Designing a minibinder against the protein component of ribonuclease P

How can a small helical protein hold a surface crowded with positive charge? This site on the ribonuclease P protein component from Cytophagales mixes flexible lysines and arginines with exposed backbone and hydrophobic patches. A binder must accommodate all three, while paying for the water it strips from every polar group. Every structure and outcome here is computed, and none has been measured in an assay.

Target sequence: MKFGFPVTERLKSKKIIQSLFPKGKDAFVYPIKVKYILHPTPSNTPPQVLFTVPKRTFKRAVDRNAIKRLLKEAYRLNKHLLHDEAGSYKIAYIAFVYIAKEKLPFDTIERKTISVFERLKG

Starting binder, 70 residues: PTNQEVLESMSEDQAEDLVDSVMDGVEDDVEEYMAEHGMDFDDAYADPDALQFASEAFQKHFELGLSELQ

Predicted starting complex, target first:
């Protein structure tokens, strides 16, 4: 089973980022908020993903990067939940926003990531 | 330079850093909104008016962040 997170799956388009947060669909399971945009029709193209952690709560870059790594790992291990049995994806672009005021353990972050993915299926 | 010119010239790492800063401001504004309306996060993220407020806060902070890079 492949759990890679290749560079082609990183959301880099500044125009898409600029529109994603104001116009994207919402889902939320504390401490994870997501904004997402669907493909017009399901596609073989996997989602492009962005992870954000607020600077004021976590002033040290090392702490923010540690949280981003946990979010990326939880996504990488569980992103197979986002495709259907035919391998098609409904989500084109998705951003994860970490809103907790403390660093939570990986198993909590992973459980909540899976929970938010279940809401995206619905 | 214009905000659009600043955005187009940014590296990918600079753009990610900008988004982290922007979301910091957005979450502060959303927390104030929640306090003013007696909401917790579950209430706010189910409420269309609160979601619209958050979307507007993002646009405000994003434009401010771009202008501060000039």
């Amino acid at each position: 089973m492949k759990f890679g997170f290749p560079v082609t799956e990183r959301l880099k388009s500044k125009k898409i980022i600029q529109s994603l947060f104001p116009k994207g669909k919402d889902a939320f399971v504390y401490p994870i908020k997501v904004k997402y945009i669907l493909h017009p029709t399901p596609s073989n193209t996997p989602p492009q993903v962005l992870f954000t952690v607020p600077k004021r709560t976590f002033k040290r870059a090392v702490d923010r990067n540690a949280i981003k790594r946990l979010l990326k790992e939880a996504y990488r291990l569980n992103k197979h939940l986002l495709h259907d049995e035919a391998g098609s994806y409904k989500i084109a672009y998705i951003a994860f926003v970490y809103i907790a005021k403390e660093k939570l353990p990986f198993d909590t972050i992973e459980r909540k990531t899976i929970s938010v993915f279940e809401r995206l299926k619905g | 330079p214009t905000n659009q010119e600043v955005l187009e010239s940014m590296s990918e790492d600079q753009a990610e850093d900008l988004v982290d800063s922007v979301m910091d401001g957005v979450e502060d504004d959303v927390e104030e909104y929640m306090a003013e309306h007696g909401m917790d996060f579950d209430d706010a993220y189910a409420d269309p008016d609160a979601l619209q407020f958050a979307s507007e806060a993002f646009q405000k902070h994003f434009e401010l962040g771009l202008s501060e890079l000039q």

Each step makes two mutations in the running best, initially the starting binder, and is compared with it. Mutated residues always belong to the binder.

1. What do Glu8Asp and Met10Trp do, where Glu8 in helix 1 grazes target Lys14 and the loop backbone of Met10 hydrogen-bonds to it? Computed binding is about the same, and neither is kept. Asp8 has no steady contact, while Trp10 hydrogen-bonds to target Lys12 and rests against Lys12 and Lys14. Salt bridges lost elsewhere may offset these gains.

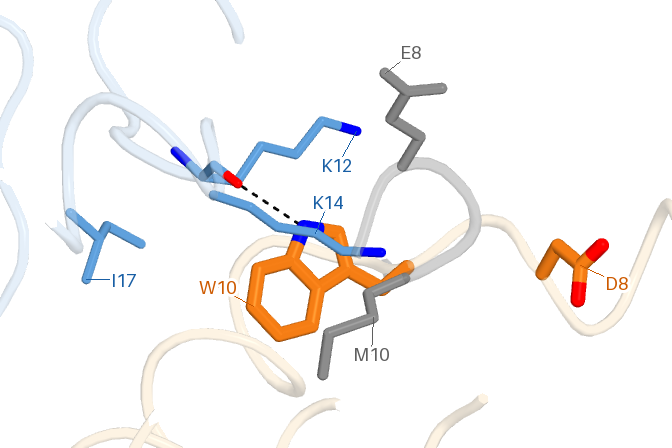
Met10Trp and Glu8Asp, with the old binder overlaid on the new pose, old side chains gray, new ones orange, and target Lys12, Lys14 and Ile17 blue. Dashes in these pictures mark polar contacts in a single prediction; some don't hold up in repeat predictions, and the text doesn't count them.

2. What follows from Asp24Gly and Asp28Thr in helix 2, where Asp24 lies along the target's Pro54–Arg56 loop and Asp28 pairs with target Arg56? Predicted affinity is far lower, and the pair is dropped. The binder cannot be placed reliably, so there are no contacts to show which mutation is responsible.

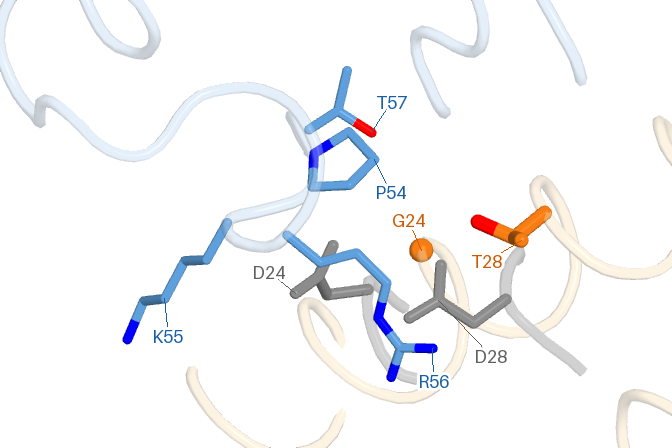
Asp24Gly and Asp28Thr beside target Pro54, Lys55, Arg56 and Thr57.

3. How do Glu12Asp and Ala54Glu fare, when Glu12 in helix 2 forms a salt bridge with target Lys12 and Ala54 in helix 4 has no steady partner? Computed binding goes up, and both enter the running best. Asp12 pairs with target Lys12 and Lys14, and Glu54 with target Lys33 and Lys35. The added attraction plausibly outweighs Glu54's closeness to target Asp26.

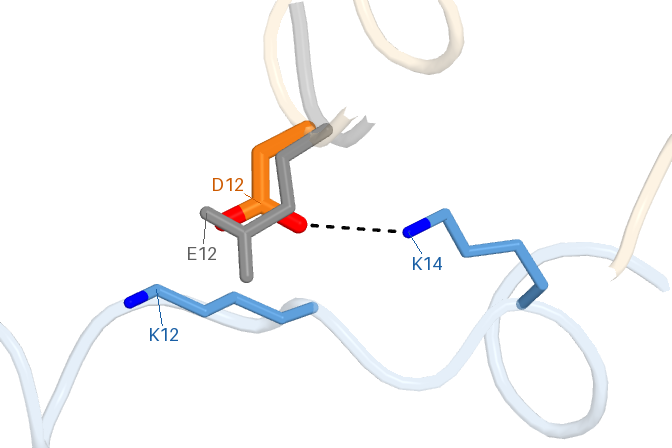
Glu12Asp with target Lys12 and Lys14.

4. What about Met10Leu and Asp24Gly, given Met10's backbone bond to target Lys14 and Asp24's contacts with target Lys55 and Arg56? Predicted affinity is far higher, and both are carried forward. Leu10 keeps the backbone bond. Gly24 only brushes the target loop, but binder Asp20 gains a backbone-to-backbone hydrogen bond with target Lys55 and a salt bridge to Arg64. Glycine may let the helix settle closer, which casts suspicion on Asp28Thr in step 2, although the backgrounds differ.

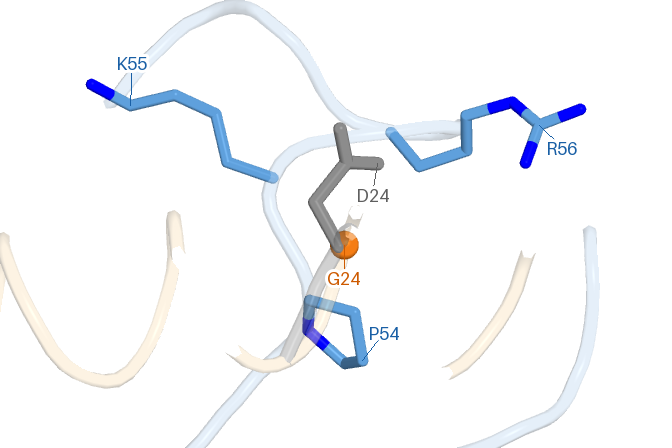
Asp24Gly with target Pro54, Lys55 and Arg56.

5. What happens with Asp12Trp and Phe62Tyr, replacing an acid paired with target Lys12 and a helix 4 ring resting on target Gln18? The modelled interface deteriorates, so neither stays. Trp12 touches target Lys12, Ile17 and Leu50, and Tyr62 still meets Gln18. The added packing may not repay the lost salt bridge, though the new hydroxyl could also cost something.

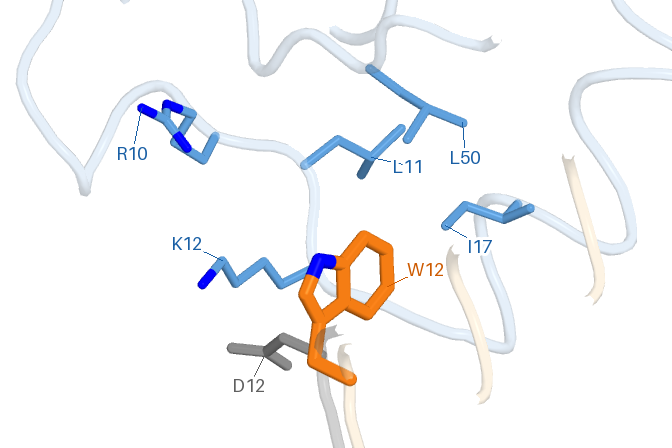
Asp12Trp among target Arg10, Leu11, Lys12, Ile17 and Leu50.

6. How does the binder respond to Leu7Tyr and Phe62Gln, whose original side chains lean on target Lys14 and Gln18 respectively? The pair is expected to reduce affinity and is set aside. Tyr7 in helix 1 hydrogen-bonds to the target's Lys14 backbone and reaches Gln18, which Gln62 scarcely touches. Losing the ring's packing is a plausible cause.

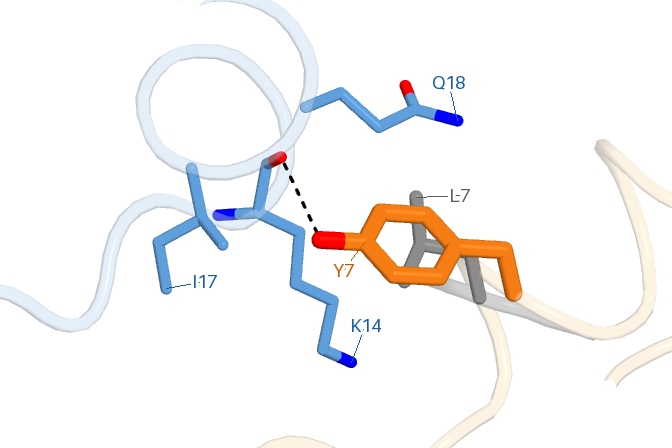
Leu7Tyr near target Lys14, Ile17 and Gln18.

7. What comes of Asp12Tyr and Val19Gln, where Asp12 pairs with target Lys12 and Val19 in helix 2 sits against target Phe21 and Thr52? Computed binding goes down sharply, and the running best stands. Tyr12 touches Lys12 without a salt bridge, Gln19 loses Phe21, and binder Asp20 loses its hydrogen bond to Thr52. Removing a charge and putting an amide on a hydrophobic patch may both contribute.

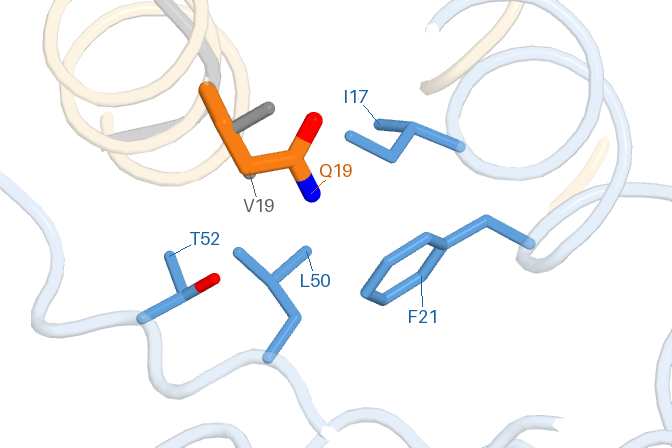
Val19Gln facing target Ile17, Phe21, Leu50 and Thr52.

8. What is the effect of Gly24Asp and Ala35Glu in helix 2, where Gly24 skims the target loop and Ala35 has no steady contact? Predicted affinity is much lower, and both are discarded. Glu35 stays unengaged, while Asp24 forms a salt bridge with target Arg56. However, binder Asp20 loses its backbone bond to target Lys55 and its bridge to Arg64, suggesting that close fit matters more than this extra charge pair.

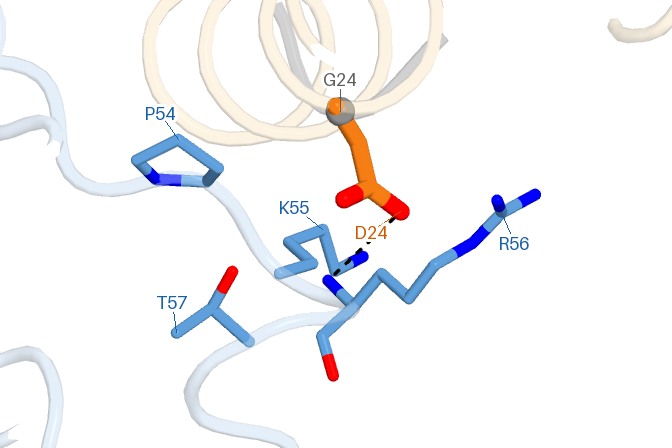
Gly24Asp beside target Pro54, Lys55, Arg56 and Thr57.

9. How do Gly24Arg and Asp42Glu compare, when Gly24 lightly touches the target loop and Asp42 in helix 3 grazes target Phe28? They are predicted to diminish binding greatly and are not kept. Glu42 meets Phe28 and Arg24 lies against target Lys55 and Arg56, while binder Asp28 loses its packing there. Arginine probably brings unwelcome bulk and positive charge to an already basic loop.

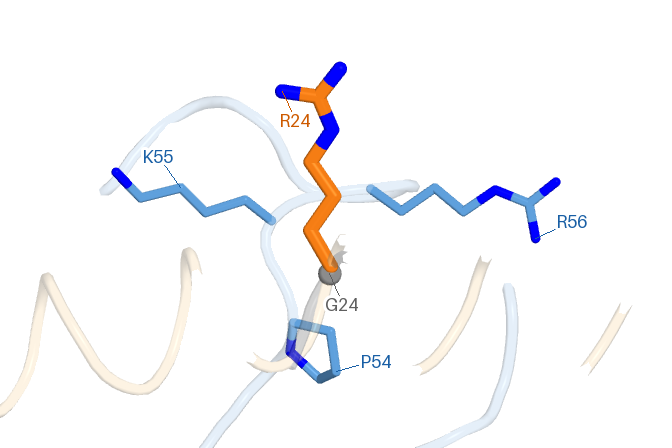
Gly24Arg with target Pro54, Lys55 and Arg56.

10. What do Gly24Leu and Glu31Arg do, changing the same glycine and a helix 2 acid paired with target Lys101? The modelled interface deteriorates markedly, and neither is retained. Leu24 contacts target Lys55 and Arg56. Arg31 hydrogen-bonds to the target's Ile99 backbone but sits near the like charge of Lys101. Crowding and repulsion are both plausible costs.

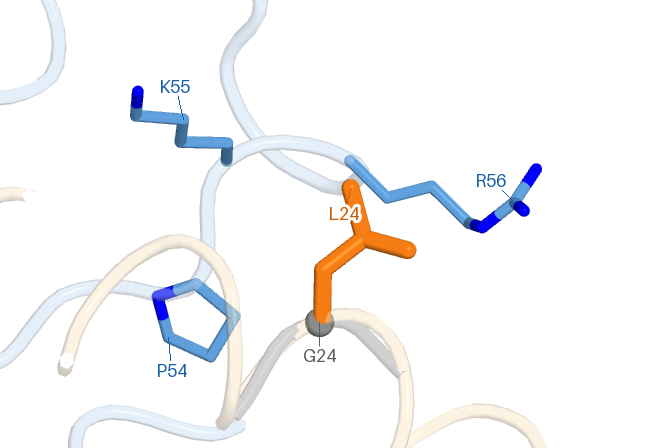
Gly24Leu alongside target Pro54, Lys55 and Arg56.

11. What follows from Asp20Leu and Asp28Ser, where Asp20 in helix 2 bonds with target Thr52, Val53, Lys55, Arg64 and Lys68, and Asp28 pairs with target Arg56? Computed binding goes down steeply, and the pair is rejected. No dependable binding arrangement emerges. Leucine cannot reproduce a carboxylate's polar network, but Asp28 also changes here, as in step 2, so either loss could matter.

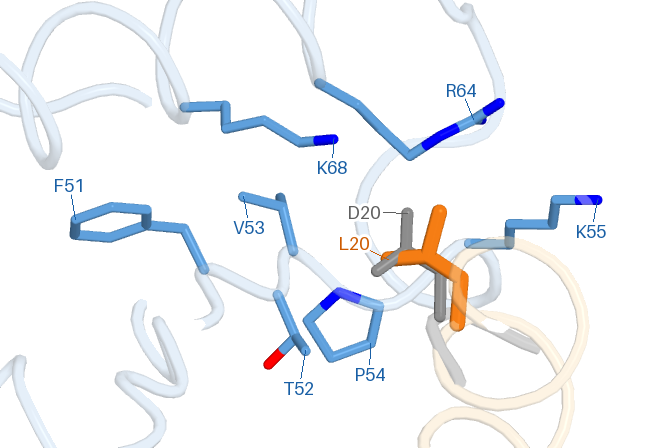
Asp20Leu amid target Thr52, Val53, Lys55, Arg64 and Lys68.

12. How do Glu54Leu and Phe58Tyr fare in helix 4, where Glu54 pairs with target Lys33 and Phe58 covers target Phe21 and Pro22? Predicted affinity is far lower, so both are dropped. Leu54 hardly reaches the target, while Tyr58 keeps the ring contacts and adds target Lys35. The missing salt bridge, or a hydroxyl near a hydrophobic patch, may be responsible.

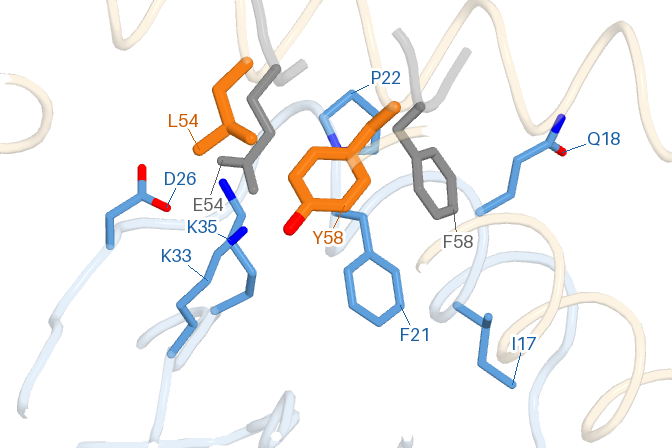
Phe58Tyr and Glu54Leu near target Phe21, Pro22, Asp26, Lys33 and Lys35.

13. What about Glu8Lys and Leu10Phe, where Glu8 brushes target Lys14 and Leu10 bonds to it through the backbone? They are expected to reduce affinity substantially and are left out. Lys8 makes little contact, while Phe10 bonds to the target's Lys12 backbone and touches Lys14 and Ile17. Binder Val19 loses target Phe21, so a shifted fit may compound the cost of positive charge near a basic surface.

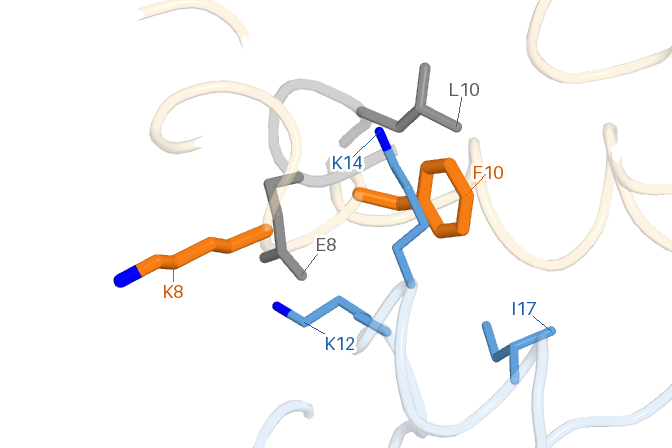
Leu10Phe and Glu8Lys by target Lys12, Lys14 and Ile17, with the old binder overlaid on the new pose.

14. What happens with Glu8Trp and Phe62Thr, given Glu8's faint contact with target Lys14 and Phe62's packing against target Gln18? Computed binding goes down a long way, leaving the running best unchanged. Trp8 now meets Gln18, Thr62 only skims target Ile17 and Phe21, and binder Ser55 loses target Pro22. Helix 1 seems to gain contact at the expense of helix 4.

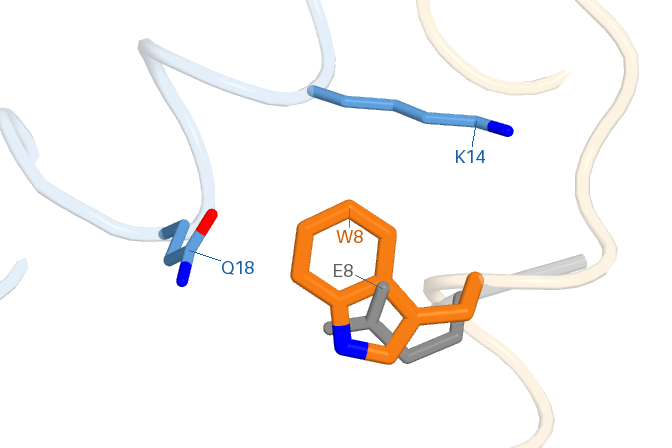
Glu8Trp by target Lys14 and Gln18, with the old binder overlaid on the new pose.

15. What comes of Glu27Met and Ser55Ala, where Glu27 in helix 2 pairs with target Lys101 and Ser55 in helix 4 hydrogen-bonds to the target's Pro22 backbone? They are predicted to boost binding and join the running best. Met27 lies against target Pro54, Arg56 and Ile99, and Ala55 still touches Pro22. Nonpolar packing may more than repay the two polar bonds, though neither mutation is tested alone.

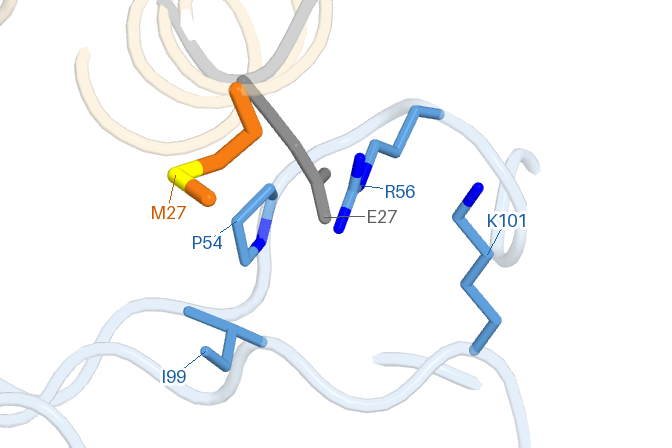
Glu27Met among target Pro54, Arg56, Ile99 and Lys101.

16. How does the binder respond to Leu7Trp and Leu10Tyr, replacing two leucines that contact target Lys14? Predicted affinity is essentially unchanged, and the leucines stay. Trp7 adds hydrogen bonds with Lys14 and reaches target Ile17, while Tyr10 keeps the backbone bond. Binder Asp13 and Glu16 lose their salt bridges to target Arg10, perhaps cancelling the gain.

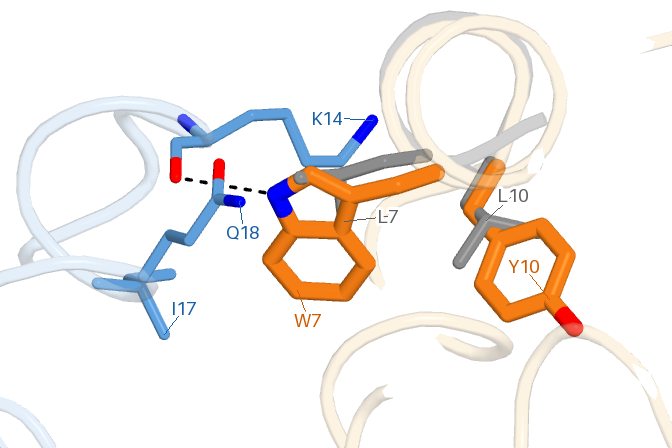
Leu7Trp and Leu10Tyr near target Lys14, Ile17 and Gln18.

17. What do Gln4Tyr and Gly24Asp do, where Gln4 in helix 1 grazes target Gln18 and Gly24 skims the target's Pro54–Arg56 loop? The modelled interface deteriorates severely, and neither is kept. Tyr4 has no steady contact. Asp24 again pairs with target Arg56 while binder Asp20 loses its backbone bond to target Lys55, supporting the idea that a side chain here disturbs the fit.

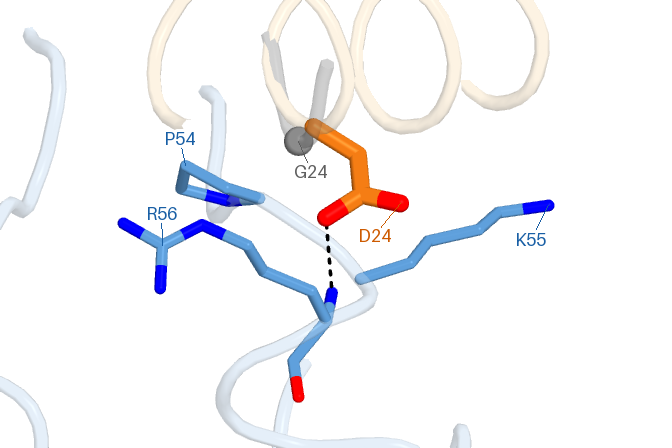
Gly24Asp with target Pro54, Lys55 and Arg56.

18. What is the effect of Gln4Tyr and Tyr45Met, when Gln4 lightly touches target Gln18 and Tyr45 in helix 3 rests on target Phe28 and Lys33? Computed binding goes down, and the pair is set aside. Tyr4 again finds no lasting partner. Met45 touches target Asp26, Ala27 and Phe28 but loses Lys33, so a flat ring may span this strand surface better.

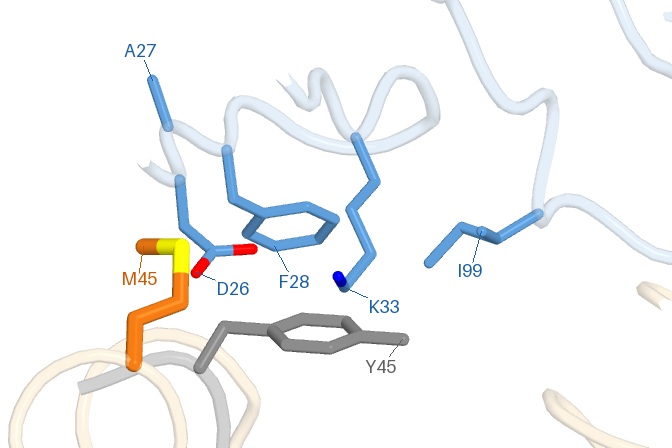
Tyr45Met beside target Asp26, Ala27, Phe28, Lys33 and Ile99.

The best design overall comes from step 15 and carries Met10Leu, Glu12Asp, Asp24Gly, Glu27Met, Ala54Glu and Ser55Ala. Its predicted affinity is far higher than the starting binder's, and its interface is modelled with confidence.

Final sequence: PTNQEVLESLSDDQAEDLVDSVMGGVMDDVEEYMAEHGMDFDDAYADPDALQFEAEAFQKHFELGLSELQ

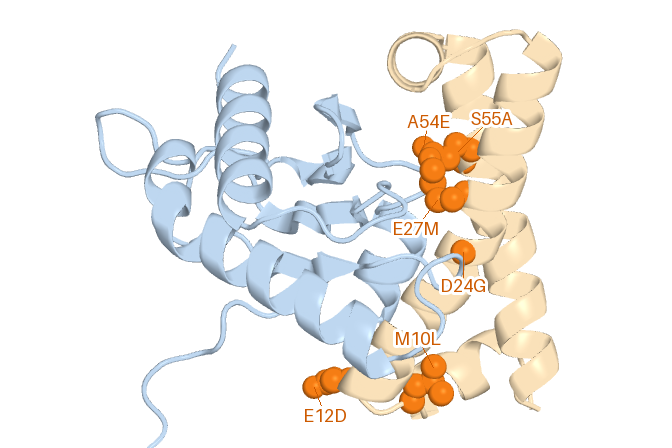
The final complex, with the target pale blue, the binder pale orange and side chains that differ from the start as orange spheres.

The predictions favor a binder whose acidic helix 2 fits closely against the target's Pro54–Arg56 loop. At its center, binder Asp20 bonds with target Thr52, the neighboring backbone, Arg64 and Lys68. One turn along, position 24 is best as glycine, since every variant replacing it with aspartate, arginine or leucine has much lower predicted affinity. Acids at binder positions 12, 31 and 54 meet further basic residues. Keeping binder Asp28 is prudent, although its role is never isolated and it is not among the final contacts.

Between the charges, the predictions favor nonpolar packing: binder Val19, Met23 and Phe58 around target Phe21, Met27 against target Pro54 and Ile99, and Ala55 on target Pro22. Aromatic rings suit binder positions 41 and 45 on target Phe28, and position 62 on target Gln18. Larger rings at binder positions 7 and 10 bring no clear predicted gain. Because the mutations come in pairs, individual preferences remain inferences, but the pattern argues against adding positive charge, putting a side chain at position 24, trading the acids at 12, 20 or 54 for hydrophobic bulk, or making the hydrophobic contacts polar.